The starting design is a 65-residue minibinder that lays two helices against an ester cyclase from the Terrabacteria group.

Target: MAGNESRNKETVRRFYEEVANQGRLELIDEMAVPDHVEHNPFPQQSQGAEGLKQRVTMVRAAFNPRFTIEHLIAEGDQVAVMWSNRGTHVGDWFGFAPTGKEINTHGVDIHLLRDGRLAEHWDVVDLLDFLTKVGVLPTPPATARSQR

Starting design: NKPKIEFLYYIRKRAILQSPENAREFEEIVEAMIDEEEDYVDDDDDEEFVEDLRELLREVRRALQ

The binder's first helix sits against the target's loops around Pro43 and Phe94 and reaches Asp123. Its second helix lies along the target's Leu128 and the proline-rich stretch from Leu137 to Pro141. In what follows, residues numbered up to 35 are the binder's, and higher numbers are the target's. All structures and every gain or loss in binding are computed, with no measurement to confirm them.

## Round 1

What comes of glutamine in place of Glu6, glutamine in place of Leu17 and aspartate in place of Glu21? Glu6 touches the target's Pro43 and hydrogen-bonds to Gln44, Leu17 has no lasting contact, and Glu21 grazes Arg148.

The combination is computed to be favorable and becomes the best design so far. Gln6 keeps both contacts, Gln17 brushes Asn40, and Asp21 sits free of the target. Such small differences do not explain the gain.

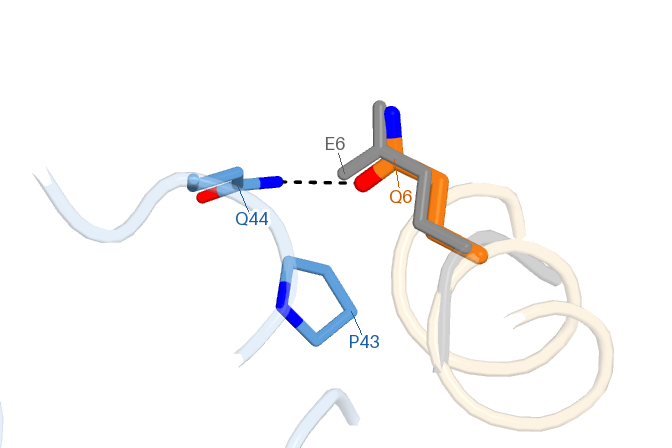
Glutamine (orange) in place of Glu6 (gray), beside the target's Pro43 and Gln44 (blue). The close-ups each come from a single predicted structure, whose polar contacts are dashed; the discussion ignores those that don't recur across predictions.

## Round 2

How does the binder fare with lysine in place of Asn22 and valine in place of Ala32? Asn22 now only skims the target's Leu128, while Ala32 rests on Pro138.

The pair is predicted to boost binding and is carried forward. Lys22 forms a salt bridge with Asp126, and Val32 reaches Pro140 as well as Pro138. Either the charge pairing or the fuller nonpolar contact could be responsible.

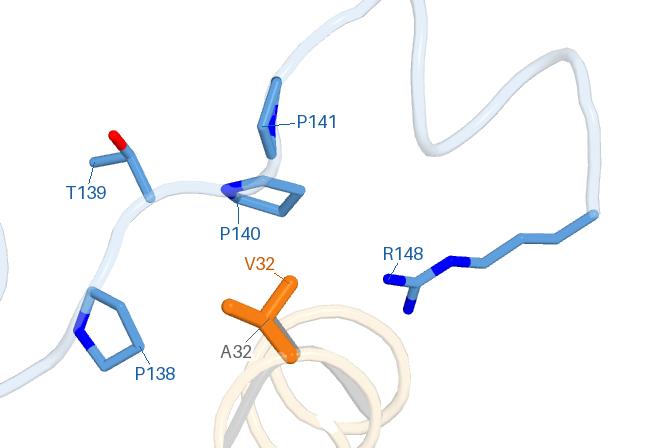
Valine in place of Ala32, near the target's Pro138, Pro140 and Pro141.

## Round 3

What about phenylalanine in place of Pro3, leucine in place of Phe7 and arginine in place of Phe26? Pro3 meets the target's Phe94, Phe7 nestles among Pro43, Trp93, Phe94 and Leu131, and Phe26 touches Leu128.

This is computed to be strongly unfavorable and is dropped. No reliable bound arrangement emerges. Shrinking one aromatic side chain and swapping another for a charge may undermine the nonpolar interface.

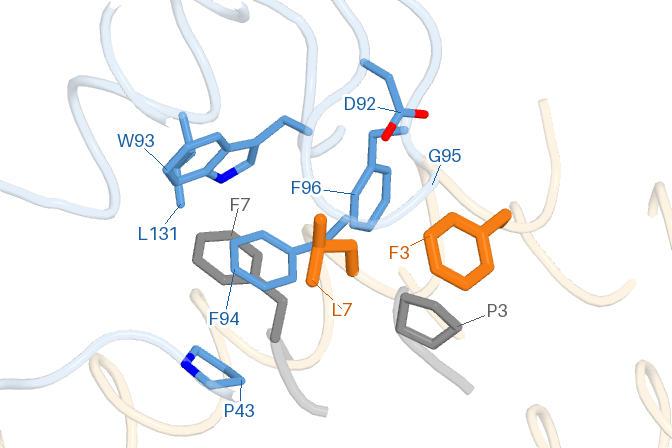
Leucine in place of Phe7 and phenylalanine in place of Pro3, overlaid on the earlier pose by the target's Pro43, Trp93 and Phe94.

## Round 4

What happens with phenylalanine in place of Glu28 and tryptophan in place of Val32? Glu28 lies against the target's Pro140 and Arg145, and Val32 against Pro138 and Pro140.

Predicted binding is about unchanged, so neither is kept. Both rings add Ala144, while Phe28 also reaches Arg148 and Trp32 reaches Pro141. Extra contact on this probably flexible tail seems to buy little.

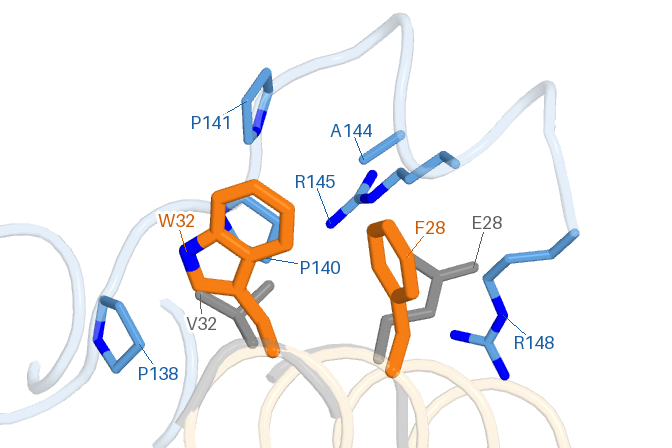
Phenylalanine in place of Glu28 and tryptophan in place of Val32, along the target's Pro138, Pro140, Ala144 and Arg145.

## Round 5

What follows from lysine in place of Arg14 and methionine in place of both Glu25 and Ile29? Arg14 touches the target's Asn40 and Leu127, and holds Asp123 by a salt bridge and a backbone hydrogen bond. Glu25 meets Leu128, and Ile29 covers Leu137, Pro138 and Pro140.

The set is predicted to diminish binding and is discarded. Lys14 retains only the Asp123 links, Met25 makes glancing contacts, and Met29 keeps just Leu137. Looser packing on both helices is a plausible cause.

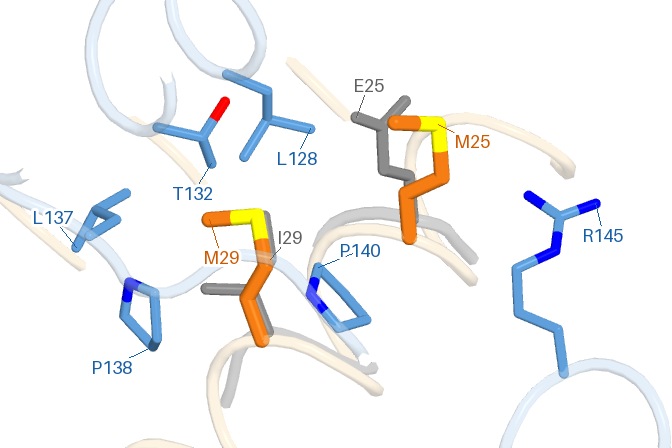
Methionine in place of Ile29 and Glu25, near the target's Leu128, Leu137, Pro138 and Pro140.

## Round 6

Where do serine in place of both Lys4 and Tyr10, and arginine in place of Glu28, lead? Lys4 lies on the target's Gly95 and Phe96, its backbone hydrogen-bonded to that of Phe94. Tyr10 spans Pro41, Phe42, Pro43 and Leu127, and Glu28 meets Pro140 and Arg145.

Binding is predicted to diminish sharply, and the variant is dropped. The binder shifts: Ser4 loses its hold, Ser10 keeps only Pro43, and Arg28 skims the tail. Serine is probably too small to replace the tyrosine ring.

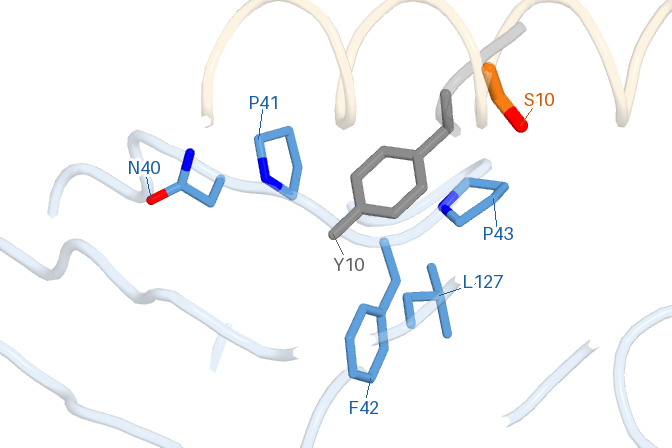
Serine in place of Tyr10, facing the target's Pro41, Phe42, Pro43 and Leu127.

## Round 7

And leucine in place of Gln6, arginine in place of Gln18 and tryptophan in place of Val32? Gln6 contacts the target's Pro43 and Gln44, Gln18 hydrogen-bonds to the Val125 backbone, and Val32 touches Pro138 and Pro140.

These are computed to be highly unfavorable, and none is retained. The complex cannot be modelled with confidence. Since Trp32 is tolerated in round 4, suspicion falls on Leu6 or Arg18, the latter perhaps too long for the backbone hydrogen bond.

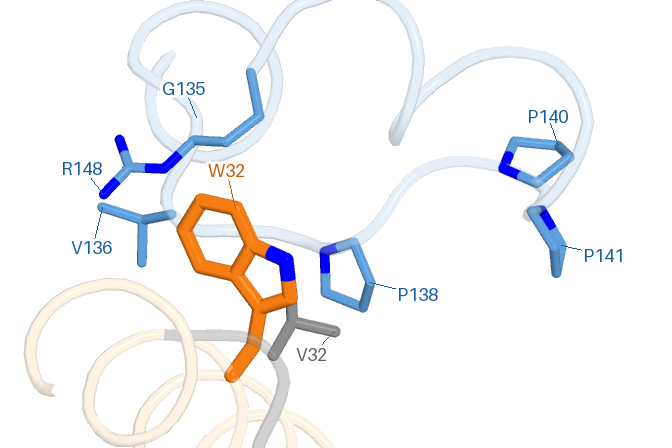
Tryptophan in place of Val32, near the target's Pro138, Pro140 and Pro141.

## Round 8

What is the effect of tryptophan in place of Phe7, leucine in place of Ile11 and isoleucine in place of Lys22? Phe7 occupies its nonpolar pocket, Ile11 touches the target's Leu131 and Leu137, and Lys22 pairs with Asp126.

A large loss of binding is predicted, so the best design so far stands. Trp7 trades Leu131 for Phe96, Leu11 trades Leu137 for Leu127, and Ile22 meets Leu128 with no salt bridge. Altered shape, the lost charge or both may matter.

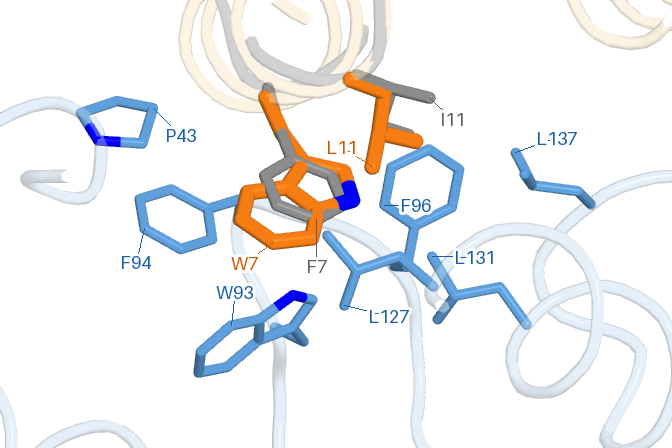
Tryptophan in place of Phe7 and leucine in place of Ile11, among the target's Trp93, Phe94, Phe96, Leu127 and Leu131.

## Round 9

How do lysine in place of Arg14 and valine in place of Ile29 perform? Arg14 engages the target's Asp123, Asn40 and Leu127, while Ile29 covers Leu137, Pro138 and Pro140.

The pair is computed to be unfavorable and is set aside. Val29 preserves its contacts, but Lys14 again loses Asn40 and Leu127, and Gln18 loses its hydrogen bond. Arginine's broad, flat tip may supply packing that charge alone cannot.

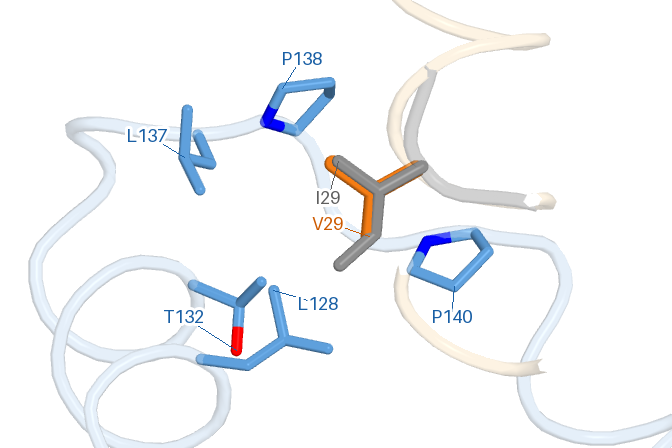
Valine in place of Ile29, beside the target's Leu137, Pro138 and Pro140.

## Round 10

What results from histidine in place of Ile11 and arginine in place of Glu28? Ile11 rests on the target's Leu131 and Leu137, and Glu28 on Pro140 and Arg145.

Together they are predicted to diminish binding greatly and are rejected. His11 sits among Leu127, Leu128 and Leu131, likely poor surroundings for a polar ring. Arg28 leaves Arg145 for Ala142, possibly through charge repulsion.

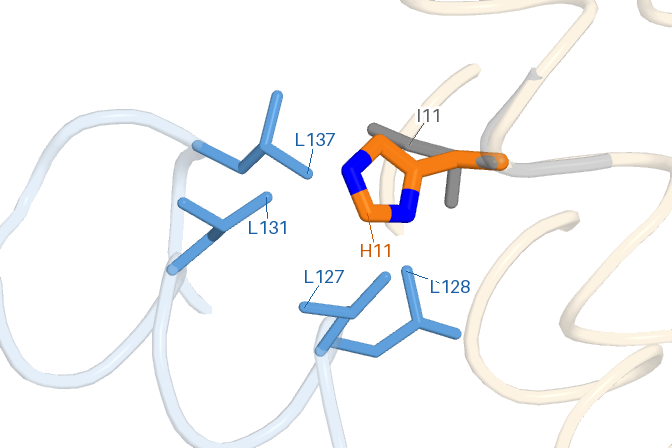
Histidine in place of Ile11, among the target's Leu127, Leu128, Leu131 and Leu137.

## Round 11

What of glutamine in place of both Phe7 and Arg14, with isoleucine in place of Val32? Phe7 contacts the target's Pro43, Trp93, Phe94 and Leu131, Arg14 pairs with Asp123, and Val32 meets Pro138 and Pro140.

The computed effect is very unfavorable, and nothing carries forward. Gln7 puts an amide among aromatic rings, Gln14 hydrogen-bonds to Asp123 and Val125 without a salt bridge, and Ile32 mirrors valine. Lys22 also loses Asp126. New hydrogen bonds apparently cannot offset the lost ring and charge pairs.

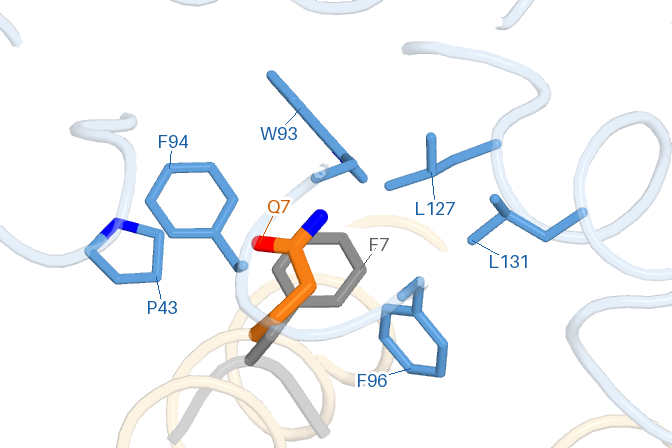
Glutamine in place of Phe7, near the target's Pro43, Trp93, Phe94 and Phe96.

## Round 12

What do leucine in place of Tyr10 and tyrosine in place of Phe26 do? Tyr10 covers the target's Pro41 to Pro43 and Leu127, and Phe26 touches Leu128.

Predicted binding falls steeply, so both are dropped. Tyr26 keeps its contact, but Leu10 holds only Leu127. As with serine, this suggests that the proline-bearing loop needs a broad ring against it.

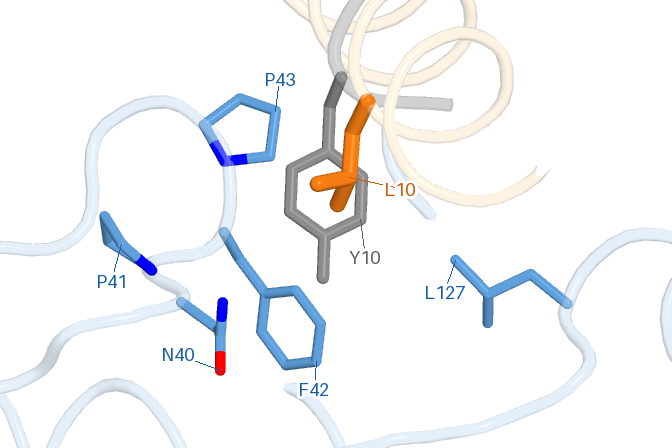
Leucine in place of Tyr10, opposite the target's Pro41, Phe42, Pro43 and Leu127.

## Round 13

Do lysine in place of Gln6 and methionine in place of Asp35 make a difference? Gln6 touches the target's Pro43 and hydrogen-bonds to Gln44, while Asp35 grazes Arg148.

The pair is computed to be roughly neutral and is not adopted. Lys6 keeps Pro43 without the hydrogen bond, and Met35 has no lasting partner. That bond thus appears dispensable.

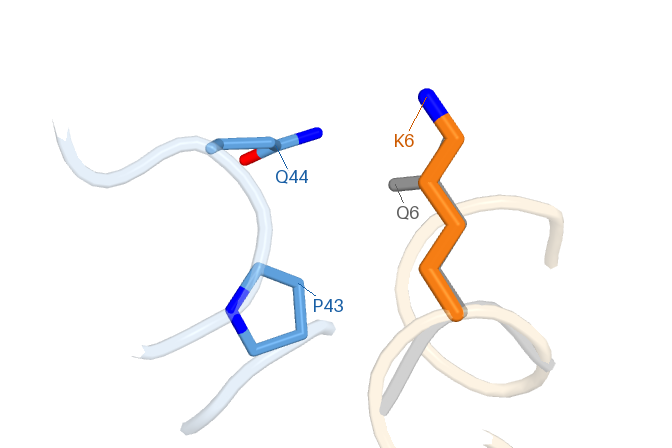
Lysine in place of Gln6, by the target's Pro43 and Gln44.

## Round 14

How about methionine in place of Gln6 and tyrosine in place of Glu31? Gln6 meets the target's Pro43 and Gln44, and Glu31 only brushes Arg148.

Little change in binding is predicted, and the best design so far remains. Met6 lies against Pro43 and Gln44, while Tyr31 stays off the target. Position 6 seems to accept long, unbranched side chains of varied polarity.

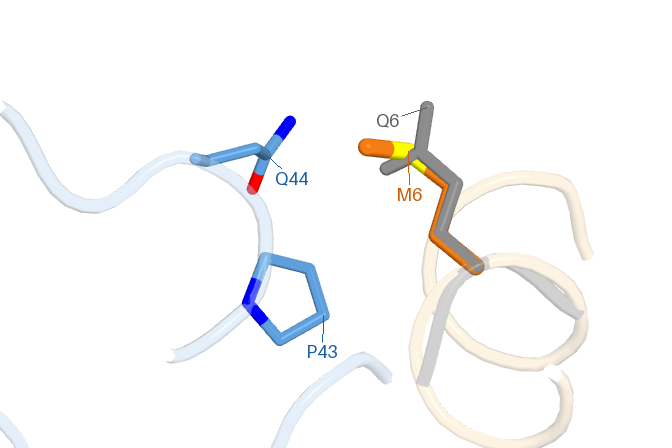
Methionine in place of Gln6, by the target's Pro43 and Gln44.

## Round 15

What comes of isoleucine in place of Lys4, histidine in place of Arg14 and alanine in place of Glu28? Lys4 contacts the target's Phe94 to Phe96, Arg14 engages Asp123, Asn40 and Leu127, and Glu28 touches Pro140 and Arg145.

The trio is predicted to diminish binding and is left behind. Ile4 preserves its contacts, but His14 keeps only Leu127 and Ala28 only Pro140. Losing the salt bridges to Asp123 and, through Lys22, to Asp126 is a likely cause.

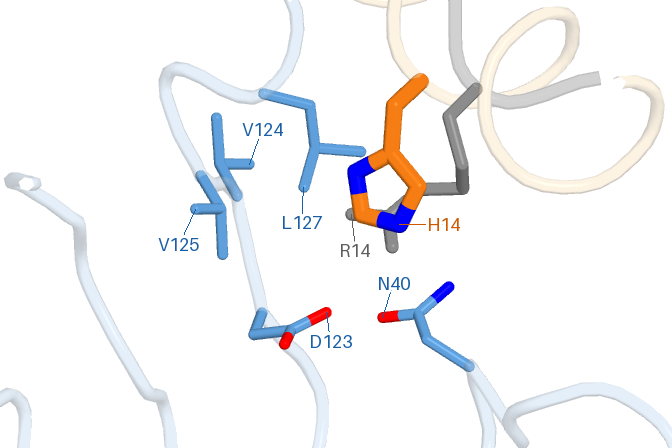
Histidine in place of Arg14, near the target's Asn40, Asp123 and Leu127.

## Round 16

What happens with tyrosine in place of Arg14 and asparagine in place of Lys22? The old residues form salt bridges with the target's Asp123 and Asp126, respectively.

This is computed to be unfavorable and is not kept. Tyr14 touches Asn40 and Leu127 and hydrogen-bonds to Asp123, while Asn22 merely skims Leu128. Both aspartates lose their positive partners, which probably accounts for the decline.

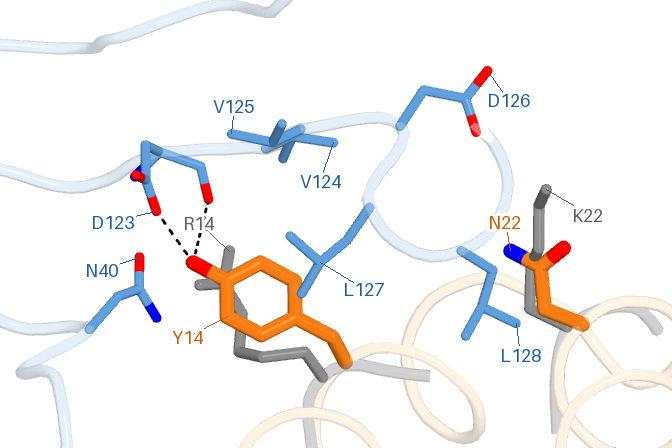
Tyrosine in place of Arg14 and asparagine in place of Lys22, near the target's Asp123, Asp126, Leu127 and Leu128.

## Round 17

How does the design fare with glutamate in place of Leu8, tyrosine in place of Arg14 and aspartate in place of Ile29? Leu8 touches the target's Phe96, Arg14 pairs with Asp123, and Ile29 covers Leu137, Pro138 and Pro140.

Binding is predicted to diminish severely, and the variant is discarded. It finds no dependable position on the target. Tyr14 accompanies a milder loss in round 16, so the acids introduced at nonpolar contacts probably add to the damage.

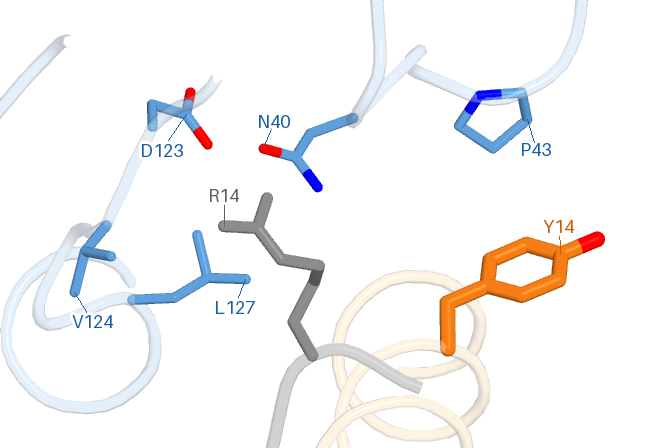
Tyrosine in place of Arg14, overlaid on the earlier pose near the target's Asn40, Asp123 and Leu127.

## Round 18

What follows from serine in place of Tyr10 and leucine in place of Glu28? Tyr10 spans the target's Pro41 to Pro43 and Leu127, and Glu28 meets Pro140 and Arg145.

The pair is computed to be strongly unfavorable and is dropped. Ser10 retains only Pro43, and Leu28 moves to Ala144. As in round 6, Arg14 ends up near the target's like-charged Arg55, suggesting that the tyrosine also helps keep this neighbor in position.

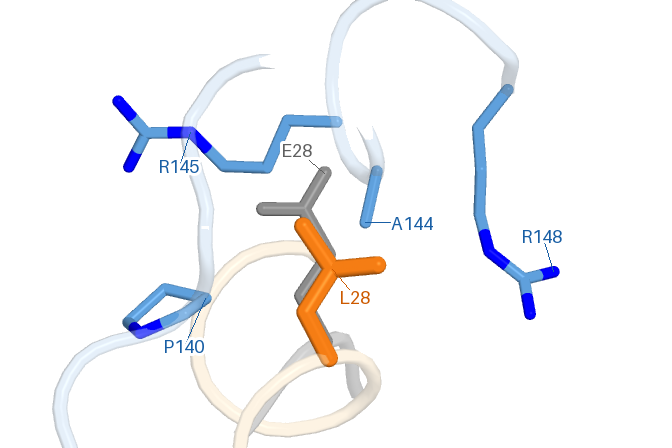
Leucine in place of Glu28, near the target's Pro140, Ala144 and Arg145.

## What the predictions favor

The overall best is the round 2 design, carrying Gln6, Gln17, Asp21, Lys22 and Val32. It is confidently modelled and predicted to bind better than the start.

Final design: NKPKIQFLYYIRKRAIQQSPDKAREFEEIVEVMIDEEEDYVDDDDDEEFVEDLRELLREVRRALQ

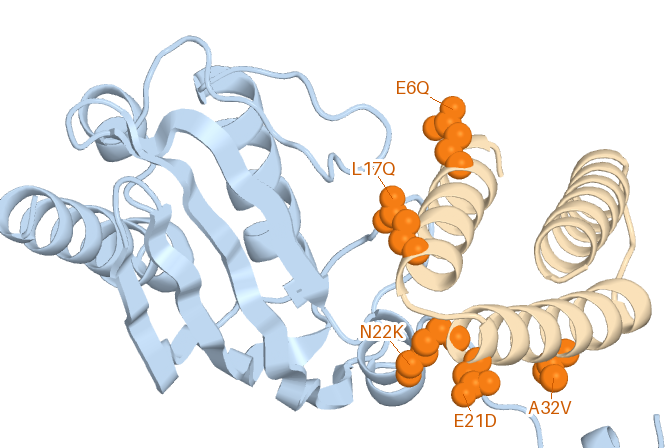
The final complex, with the target pale blue, the binder pale orange and side chains that differ from the start as orange spheres.

Because replacements always come in groups, each position's role is inferred. On the first helix, the predictions favor phenylalanine at 7 against the target's Trp93, Phe94 and Leu131, tyrosine at 10 across Pro41 to Pro43, and isoleucine at 11 against Leu131 and Leu137. They also favor arginine at 14, which combines packing with a salt bridge to Asp123, and glutamine at 18 for the Val125 backbone.

On the second helix, they favor lysine at 22 opposite Asp126, with nonpolar Phe26, Ile29 and Val32 along Leu128 and the prolines. Positions 6, 31 and 35 look more permissive, and larger rings at 28 and 32 bring no predicted gain. The changes to avoid are reshaping the side chains at 7, 10 and 11, putting polar or charged groups into the nonpolar contacts, and leaving either target aspartate without its positive partner.